A tryptophan, flanked by methionine, proline and phenylalanine side chains, marked one end of the site on this target, the transcription regulator PadR N-terminal domain-containing protein. The design set against it was a minibinder of 77 residues in two helices. Every structure and binding outcome here was computed, and none was measured.

Target sequence: MMNIEEYMKTEITNKLISTPMKLLLIIGLLYEETQEWPGVSEIYTQINRNTHVWYNWQDFFLQQGLIEIKETKSAVGSTKKIVILTEKGRKIYELLKDCMDRLALIENEK

Starting binder: DDKKKRAILELLKILRKLRAAFRELFREAARRIRRMIRRRRRRRRRRYLFRNMFEFFFRLYRFWDKTEKIVEKKFRK

Predicted starting complex, target first:
Amino acid sequence: MMNIEEYMKTEITNKLISTPMKLLLIIGLLYEETQEWPGVSEIYTQINRNTHVWYNWQDFFLQQGLIEIKETKSAVGSTKKIVILTEKGRKIYELLKDCMDRLALIENEK
Amino acid sequence: DDKKKRAILELLKILRKLRAAFRELFREAARRIRRMIRRRRRRRRRRYLFRNMFEFFFRLYRFWDKTEKIVEKKFRK
């Protein structure tokens, strides 16, 4: 099972997966690795800190009920935005992840 | 070889489920954006949502199309 660093380096992710699908994968993979929903800054790390990419898609994901955003206080006291996949968003994430896992098996066997 | 064929068959099943789920999302997205137009929401925000709806589903269609072609070629061999 690949971790998020391995997923983001694969040829499948870079050639077949579009930006919005990649964003949904990032959110779910970060949750599975840490058992906590990611902050927006952690998502930025996975997209080379291109904040415009996230803000272009944030409203769409919210409007379609794929994510929720909650504000919370960090241990330092600053405000942090947490991105949460809804049940609908999780369903899409799981299907995409299953697709990528199966594609990786096929690609590795040539 | 049998492991690869099983993975291909499972991928085809997952692709069909993903297509069905995204078809429902497209229908719902169109209704929500149409509602925003009736409410005279800011034109720039409506344009972004409409463009993103189109791009999201177009990119997903391309993903399905490319993946199915890869699978068909490898399955027949």

The binder's first helix ran along the target's I92, L95, C99, R102 and I106, while its second covered L16, M21, F60 and the tryptophan, W57. A script chose the edits, all in the binder, and each mutant was compared with the parent sequence, meaning the best design up to that point.

## Mutant 1: K4R and L11S

The binder's K4 had no steady partner, whereas L11 lay against the target's C99, R102, L103 and I106. Scoring the pair suggested poorer binding, and no reliable pose emerged. Serine was the likelier cause, being too small and polar to fill a leucine's place, though the edits were not separated.

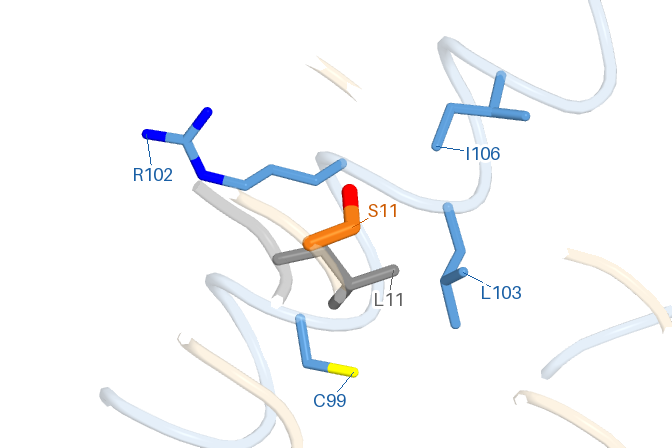
L11S beside the target's C99, R102, L103 and I106, with the old side chain gray, the new one orange and target residues blue. Dashes in these pictures mark polar contacts in a single prediction; the discussion ignores those that don't recur across predictions.

## Mutant 2: A7L and E28N

A7 only grazed the target's I106, and E28 formed a salt bridge with its K88. This binder was predicted to be comparable to the parent sequence, which was kept. L7 rested on I106, while N28 merely brushed Q64 and K88. Either the salt bridge mattered little or the added packing offset its loss.

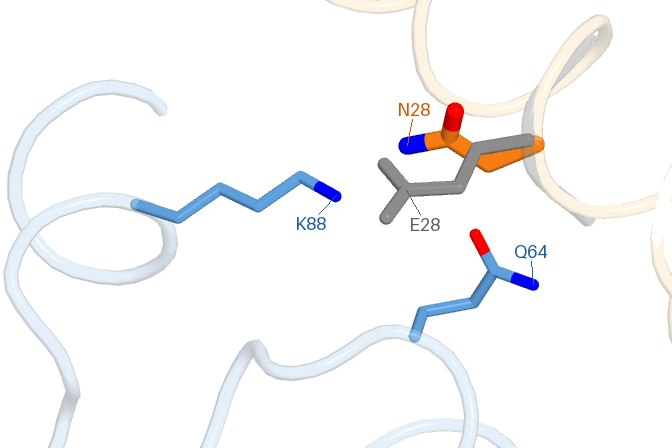
E28N with the target's Q64 and K88.

## Mutant 3: E10M and L15I

E10 leaned on the target's R102, and L15 on its C99. Introducing both edits lowered the predicted affinity and left the pose uncertain. Removing an acid beside arginine could have hurt, as could crowding the helix with a β-branched side chain.

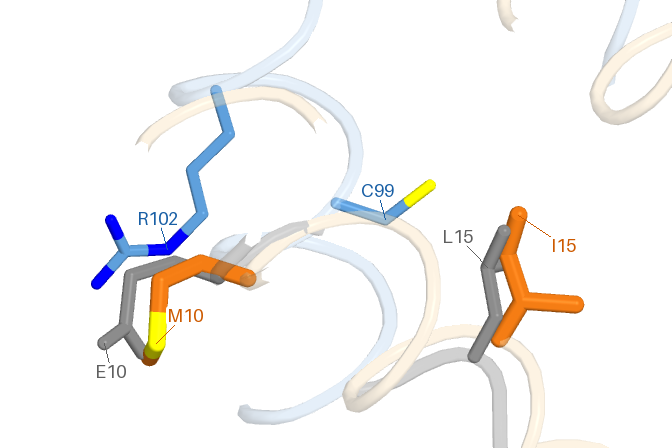
E10M and L15I with the target's C99 and R102.

## Mutant 4: L15N and F63M

L15 touched the target's C99, and F63 sat among its L16, I17, M21 and C99. For this variant, computed affinity declined, with no trustworthy placement of the binder. Asparagine brought a polar group to a greasy surface and methionine gave up a rigid ring, so either might have loosened the fit.

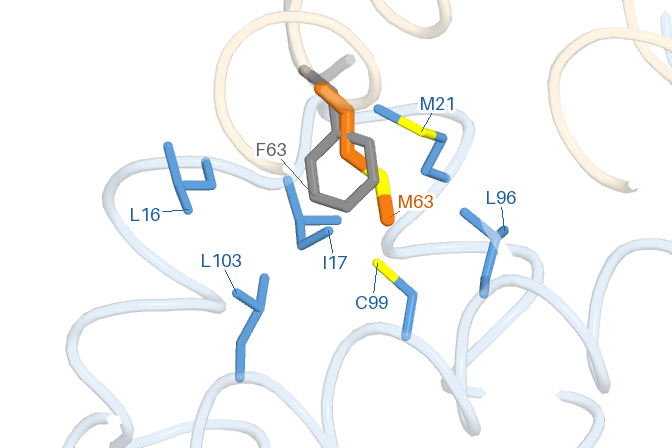
F63M among the target's L16, I17, M21, L96, C99 and L103.

## Mutant 5: I33L

I33 made no consistent contact with the target. The prediction for I33L suggested unchanged binding, and the edit was not retained. L33 stayed off the target too, which probably explained the indifference, although the binder's R32 slipped away from the target's Q64.

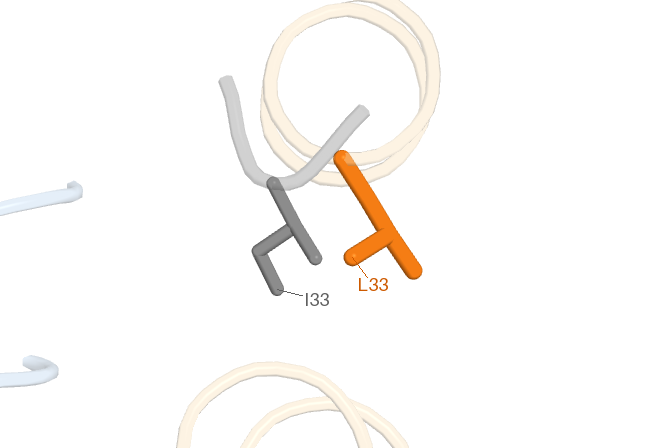
I33L, with no target residue near enough to be drawn.

## Mutant 6: L49I and K66L

L49 lay across the target's D59, F60 and Q63, and K66 against its L16. The mutant was modelled as a weaker binder than the parent sequence and could not be placed with confidence. Both replacements were reasonable neighbours for hydrophobic residues, and the original contacts did not explain the drop.

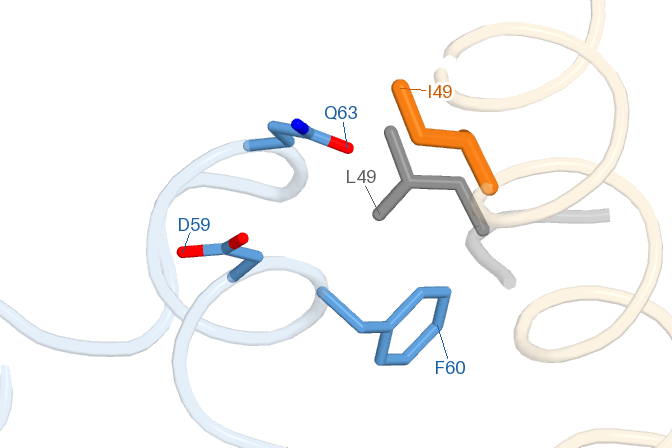
L49I with the target's D59, F60 and Q63.

## Mutant 7: L11F and F22Y

L11 occupied the patch formed by the target's C99, R102, L103 and I106, while F22 met its I92. Introducing these edits kept the predicted affinity level, so the parent sequence stood. F11 and Y22 held the same partners, suggesting that there was room here for a ring at 11 and a hydroxyl at 22.

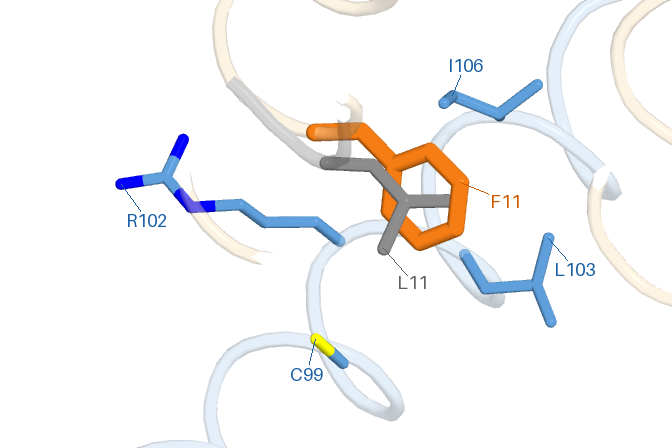
L11F against the target's C99, R102, L103 and I106.

## Mutant 8: E28D and F63Y

E28 paired with the target's K88, and F63 nestled against its L16, I17, M21 and C99. For this variant, predicted affinity fell and the binding mode was unresolved. Since mutant 2 had tolerated losing the salt bridge, suspicion fell on tyrosine, whose hydroxyl may have suited those nonpolar surroundings poorly.

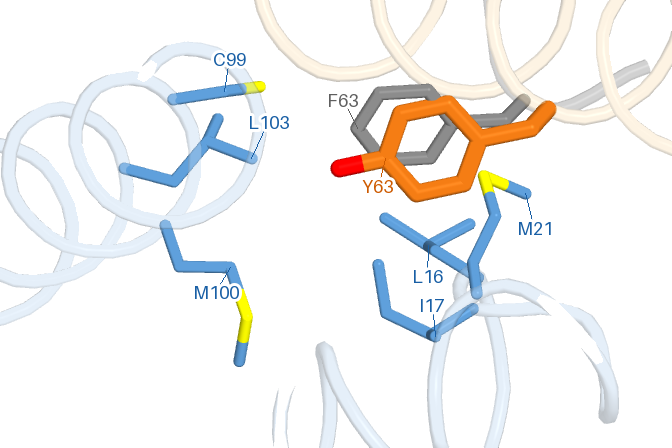
F63Y among the target's L16, I17, M21, C99, M100 and L103.

## Mutant 9: E10W and L49Q

E10 contacted the target's R102, and L49 its D59, F60 and Q63. The calculation pointed to poorer binding and gave no dependable pose. A bulky ring in place of the acid, or an amide in place of the leucine, could each have been responsible.

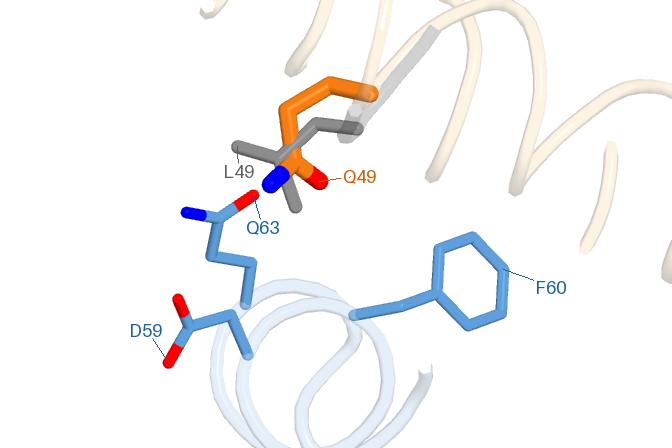
L49Q with the target's D59, F60 and Q63.

## Mutant 10: K4R and K17R

K4 was free of regular contacts, and K17 rested on the target's L95. This binder was predicted to match the parent sequence and did not replace it. R4 just reached the target's E109, and R17 still lay on L95, presumably because arginine offered a similar aliphatic stem. The result also supported L11S as the trouble in mutant 1.

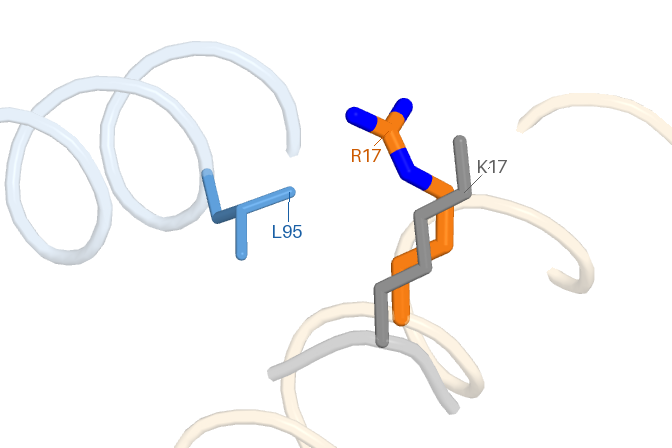
K17R against the target's L95.

## Mutant 11: L49M and E55P

L49 spanned the target's D59, F60 and Q63, and the binder's E55 touched W57. Introducing the pair left computed affinity about the same, and neither edit was kept. M49 retained only Q63, and P55 scarcely met W57. Proline usually strains a helix, so its tolerance was surprising, but these side-chain contacts seemed dispensable.

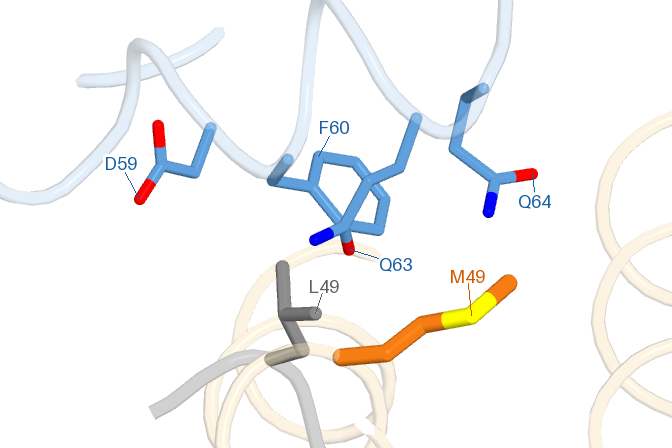
L49M with the target's D59, F60, Q63 and Q64.

## Mutant 12: K4R and L60V

K4 had no lasting target contact, while L60 pressed on the target's M21. For this variant, predicted affinity improved, and it became the parent sequence. R4 found no steady partner, V60 drew back from M21, and the binder's Y48 gained a hydrogen bond to the backbone of the target's Y55. K4R had shown no benefit in mutant 10, so the smaller valine may have let the helix settle, though it was never tested alone.

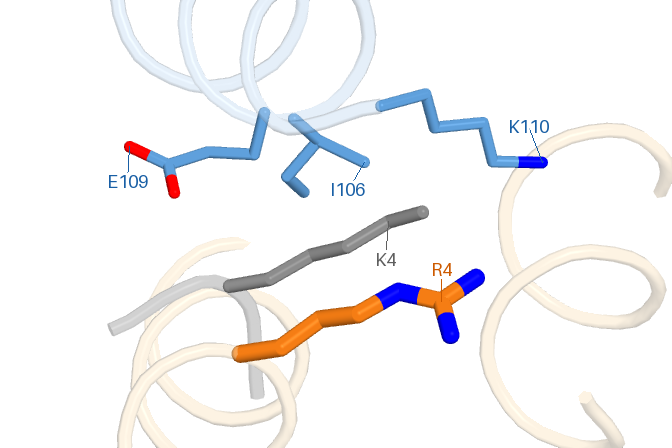
K4R near the target's I106, E109 and K110.

## Mutant 13: E10L and L11F

In the starting model, E10 had met the target's R102, and L11 its C99, R102, L103 and I106. Scoring these edits suggested far poorer binding, with no credible pose. L11F had been tolerated on the earlier parent, which implicated E10L. Every hydrophobic replacement of E10 had accompanied a decline, consistent with a preference for an acid near R102.

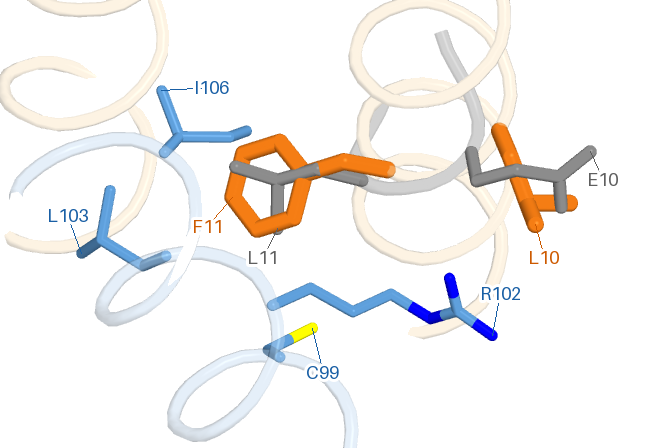
L11F and E10L with the target's C99, R102, L103 and I106.

## Mutant 14: F56V and K74R

F56 lay among the target's P20, W57 and F60. K74 touched its I106 and formed a salt bridge with E107, close to the like-charged K110. The mutant was predicted to bind more weakly than the parent sequence. R74 preserved the packing and the salt bridge, but V56 no longer reached P20, and the binder's Y48 lost its hydrogen bonds to the target backbone. Removing the ring was the more plausible cause.

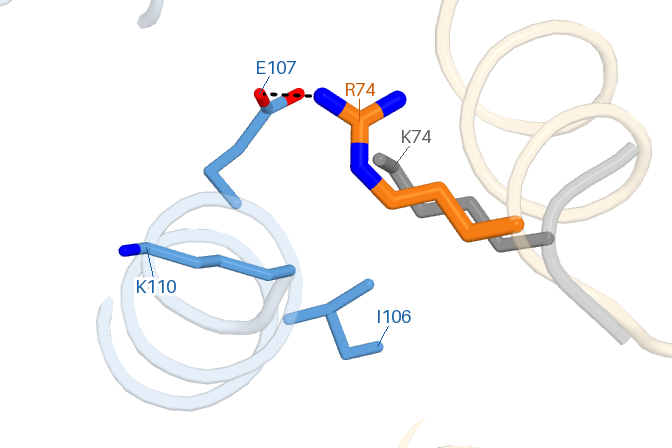
K74R with the target's I106, E107 and K110.

## Mutant 15: I8N and L49W

I8 sat on the target's I106, and L49 now touched only Q63. Introducing both edits reduced the modelled affinity. W49 stayed on Q63 and added a hydrogen bond to it, whereas N8 all but left I106. Losing that hydrophobic contact may have outweighed the new bond, or the tryptophan may itself have fitted badly.

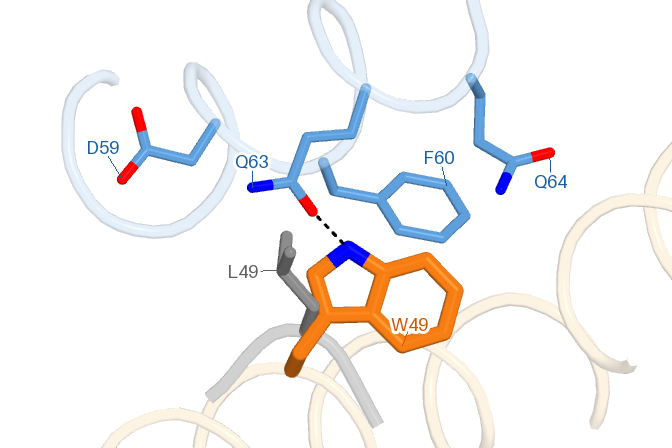
L49W with the target's D59, F60, Q63 and Q64.

## Mutant 16: L25V and E55Q

L25 contacted the target's L66, and the binder's E55 its W57. For this variant, predicted affinity improved greatly, and both edits were carried forward. V25 lay against the target's F60 and Q64, Q55 remained on W57, and the binder's E28 lost its salt bridge to K88. The shorter valine may have seated the first helix better, and a neutral amide may have suited the tryptophan face. Their contributions could not be separated.

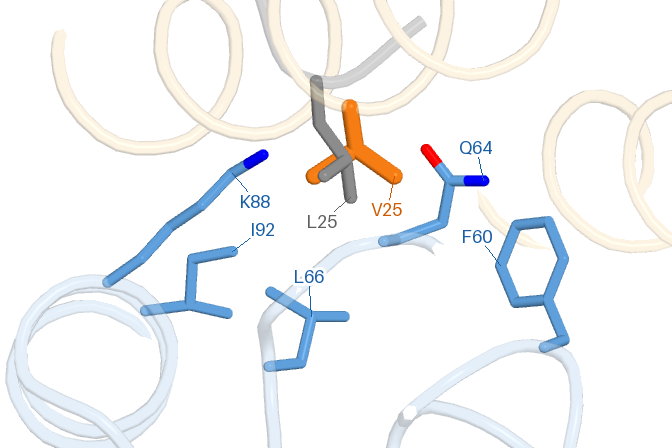
L25V among the target's F60, Q64, L66, K88 and I92.

## Mutant 17: R59S

The binder's R59 reached the target's S18 and P20. The prediction for R59S indicated better binding, making it the new parent sequence. S59 lay against the target's M21, and elsewhere A7 met I106, M53 met F60, and E28 regained its bridge to K88. This lone edit suggested that a long, charged side chain had been obstructing a closer fit.

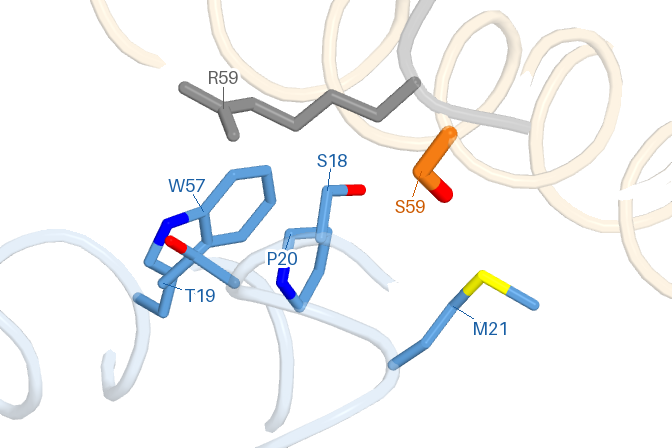
R59S with the target's S18, T19, P20, M21 and W57.

## Mutant 18: A7R and R32K

A7 touched the target's I106, and R32 its Q63. This binder was predicted to be stronger than the parent sequence and took its place. R7 kept I106 and added a salt bridge to the target's E109, while K32 stayed on Q63 and hydrogen-bonded to its backbone. Both seemed to add a polar anchor at the edge of the interface, and either could have supplied the gain.

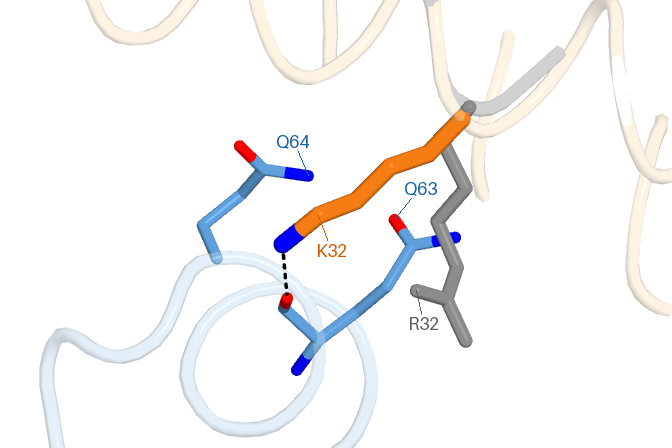
R32K with the target's Q63 and Q64.

## Mutant 19: L18R

L18 lay against the target's L95 and L96. Introducing L18R sharply lowered the predicted affinity, and the edit was discarded. R18 held only L95, the binder's I14 lost the target's D98 and C99, and R4 lost a salt bridge to E109. A charge in this hydrophobic stretch probably displaced the first helix, and new hydrogen bonds elsewhere did not compensate.

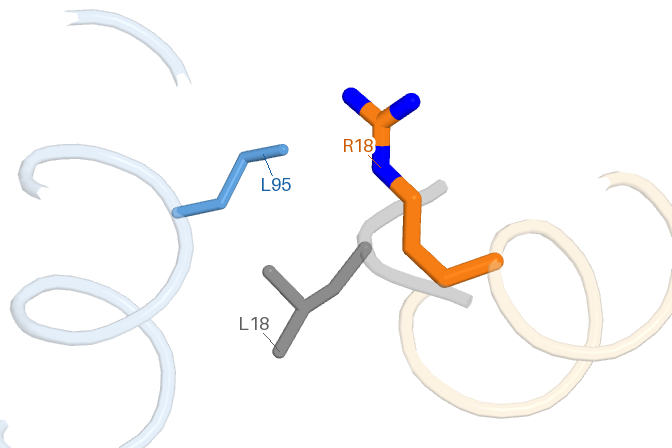
L18R beside the target's L95, with the old binder superimposed on the new pose.

## What the target wanted

The best design overall was mutant 18, carrying K4R, A7R, L25V, R32K, E55Q, R59S and L60V. It was predicted to bind far better than the starting design, with a confidently modelled interface.

Final binder: DDKRKRRILELLKILRKLRAAFREVFREAARKIRRMIRRRRRRRRRRYLFRNMFQFFFSVYRFWDKTEKIVEKKFRK

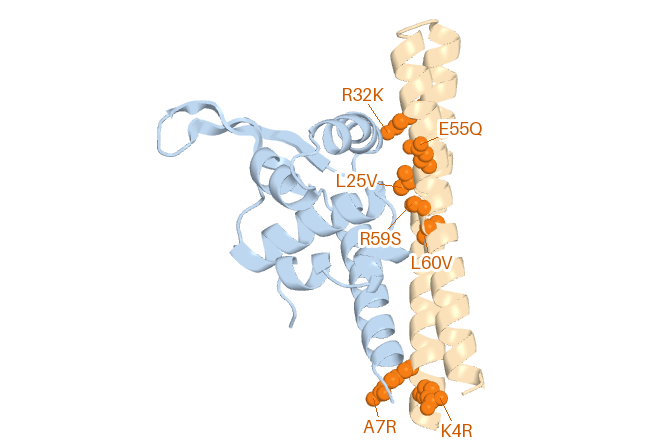
The whole final complex, with the target pale blue, the binder pale orange and side chains that differ from the start as orange spheres.

The predictions favored a continuous hydrophobic face on the first helix, with I8, L11, I14, L15, L18 and F22 covering the target from I106 to I92. On the second helix they favored phenylalanines at 56, against the target's P20, W57 and F60, and at 63, among its L16, I17, M21 and C99. Leucine or methionine served at 49.

Smaller side chains were favored at binder positions 25, 59 and 60, along with glutamine at 55. At the margins, the best model had R4 and R7 paired with the target's E109, R45 with D59, and K32 with the backbone of Q63.

The predictions argued most clearly against arginine at 18, and preferred serine to arginine at 59. They also cautioned against polar residues at 8, 11 and 15, hydrophobic replacements for E10, and altering either phenylalanine on the second helix, although those lessons were inferred from paired edits.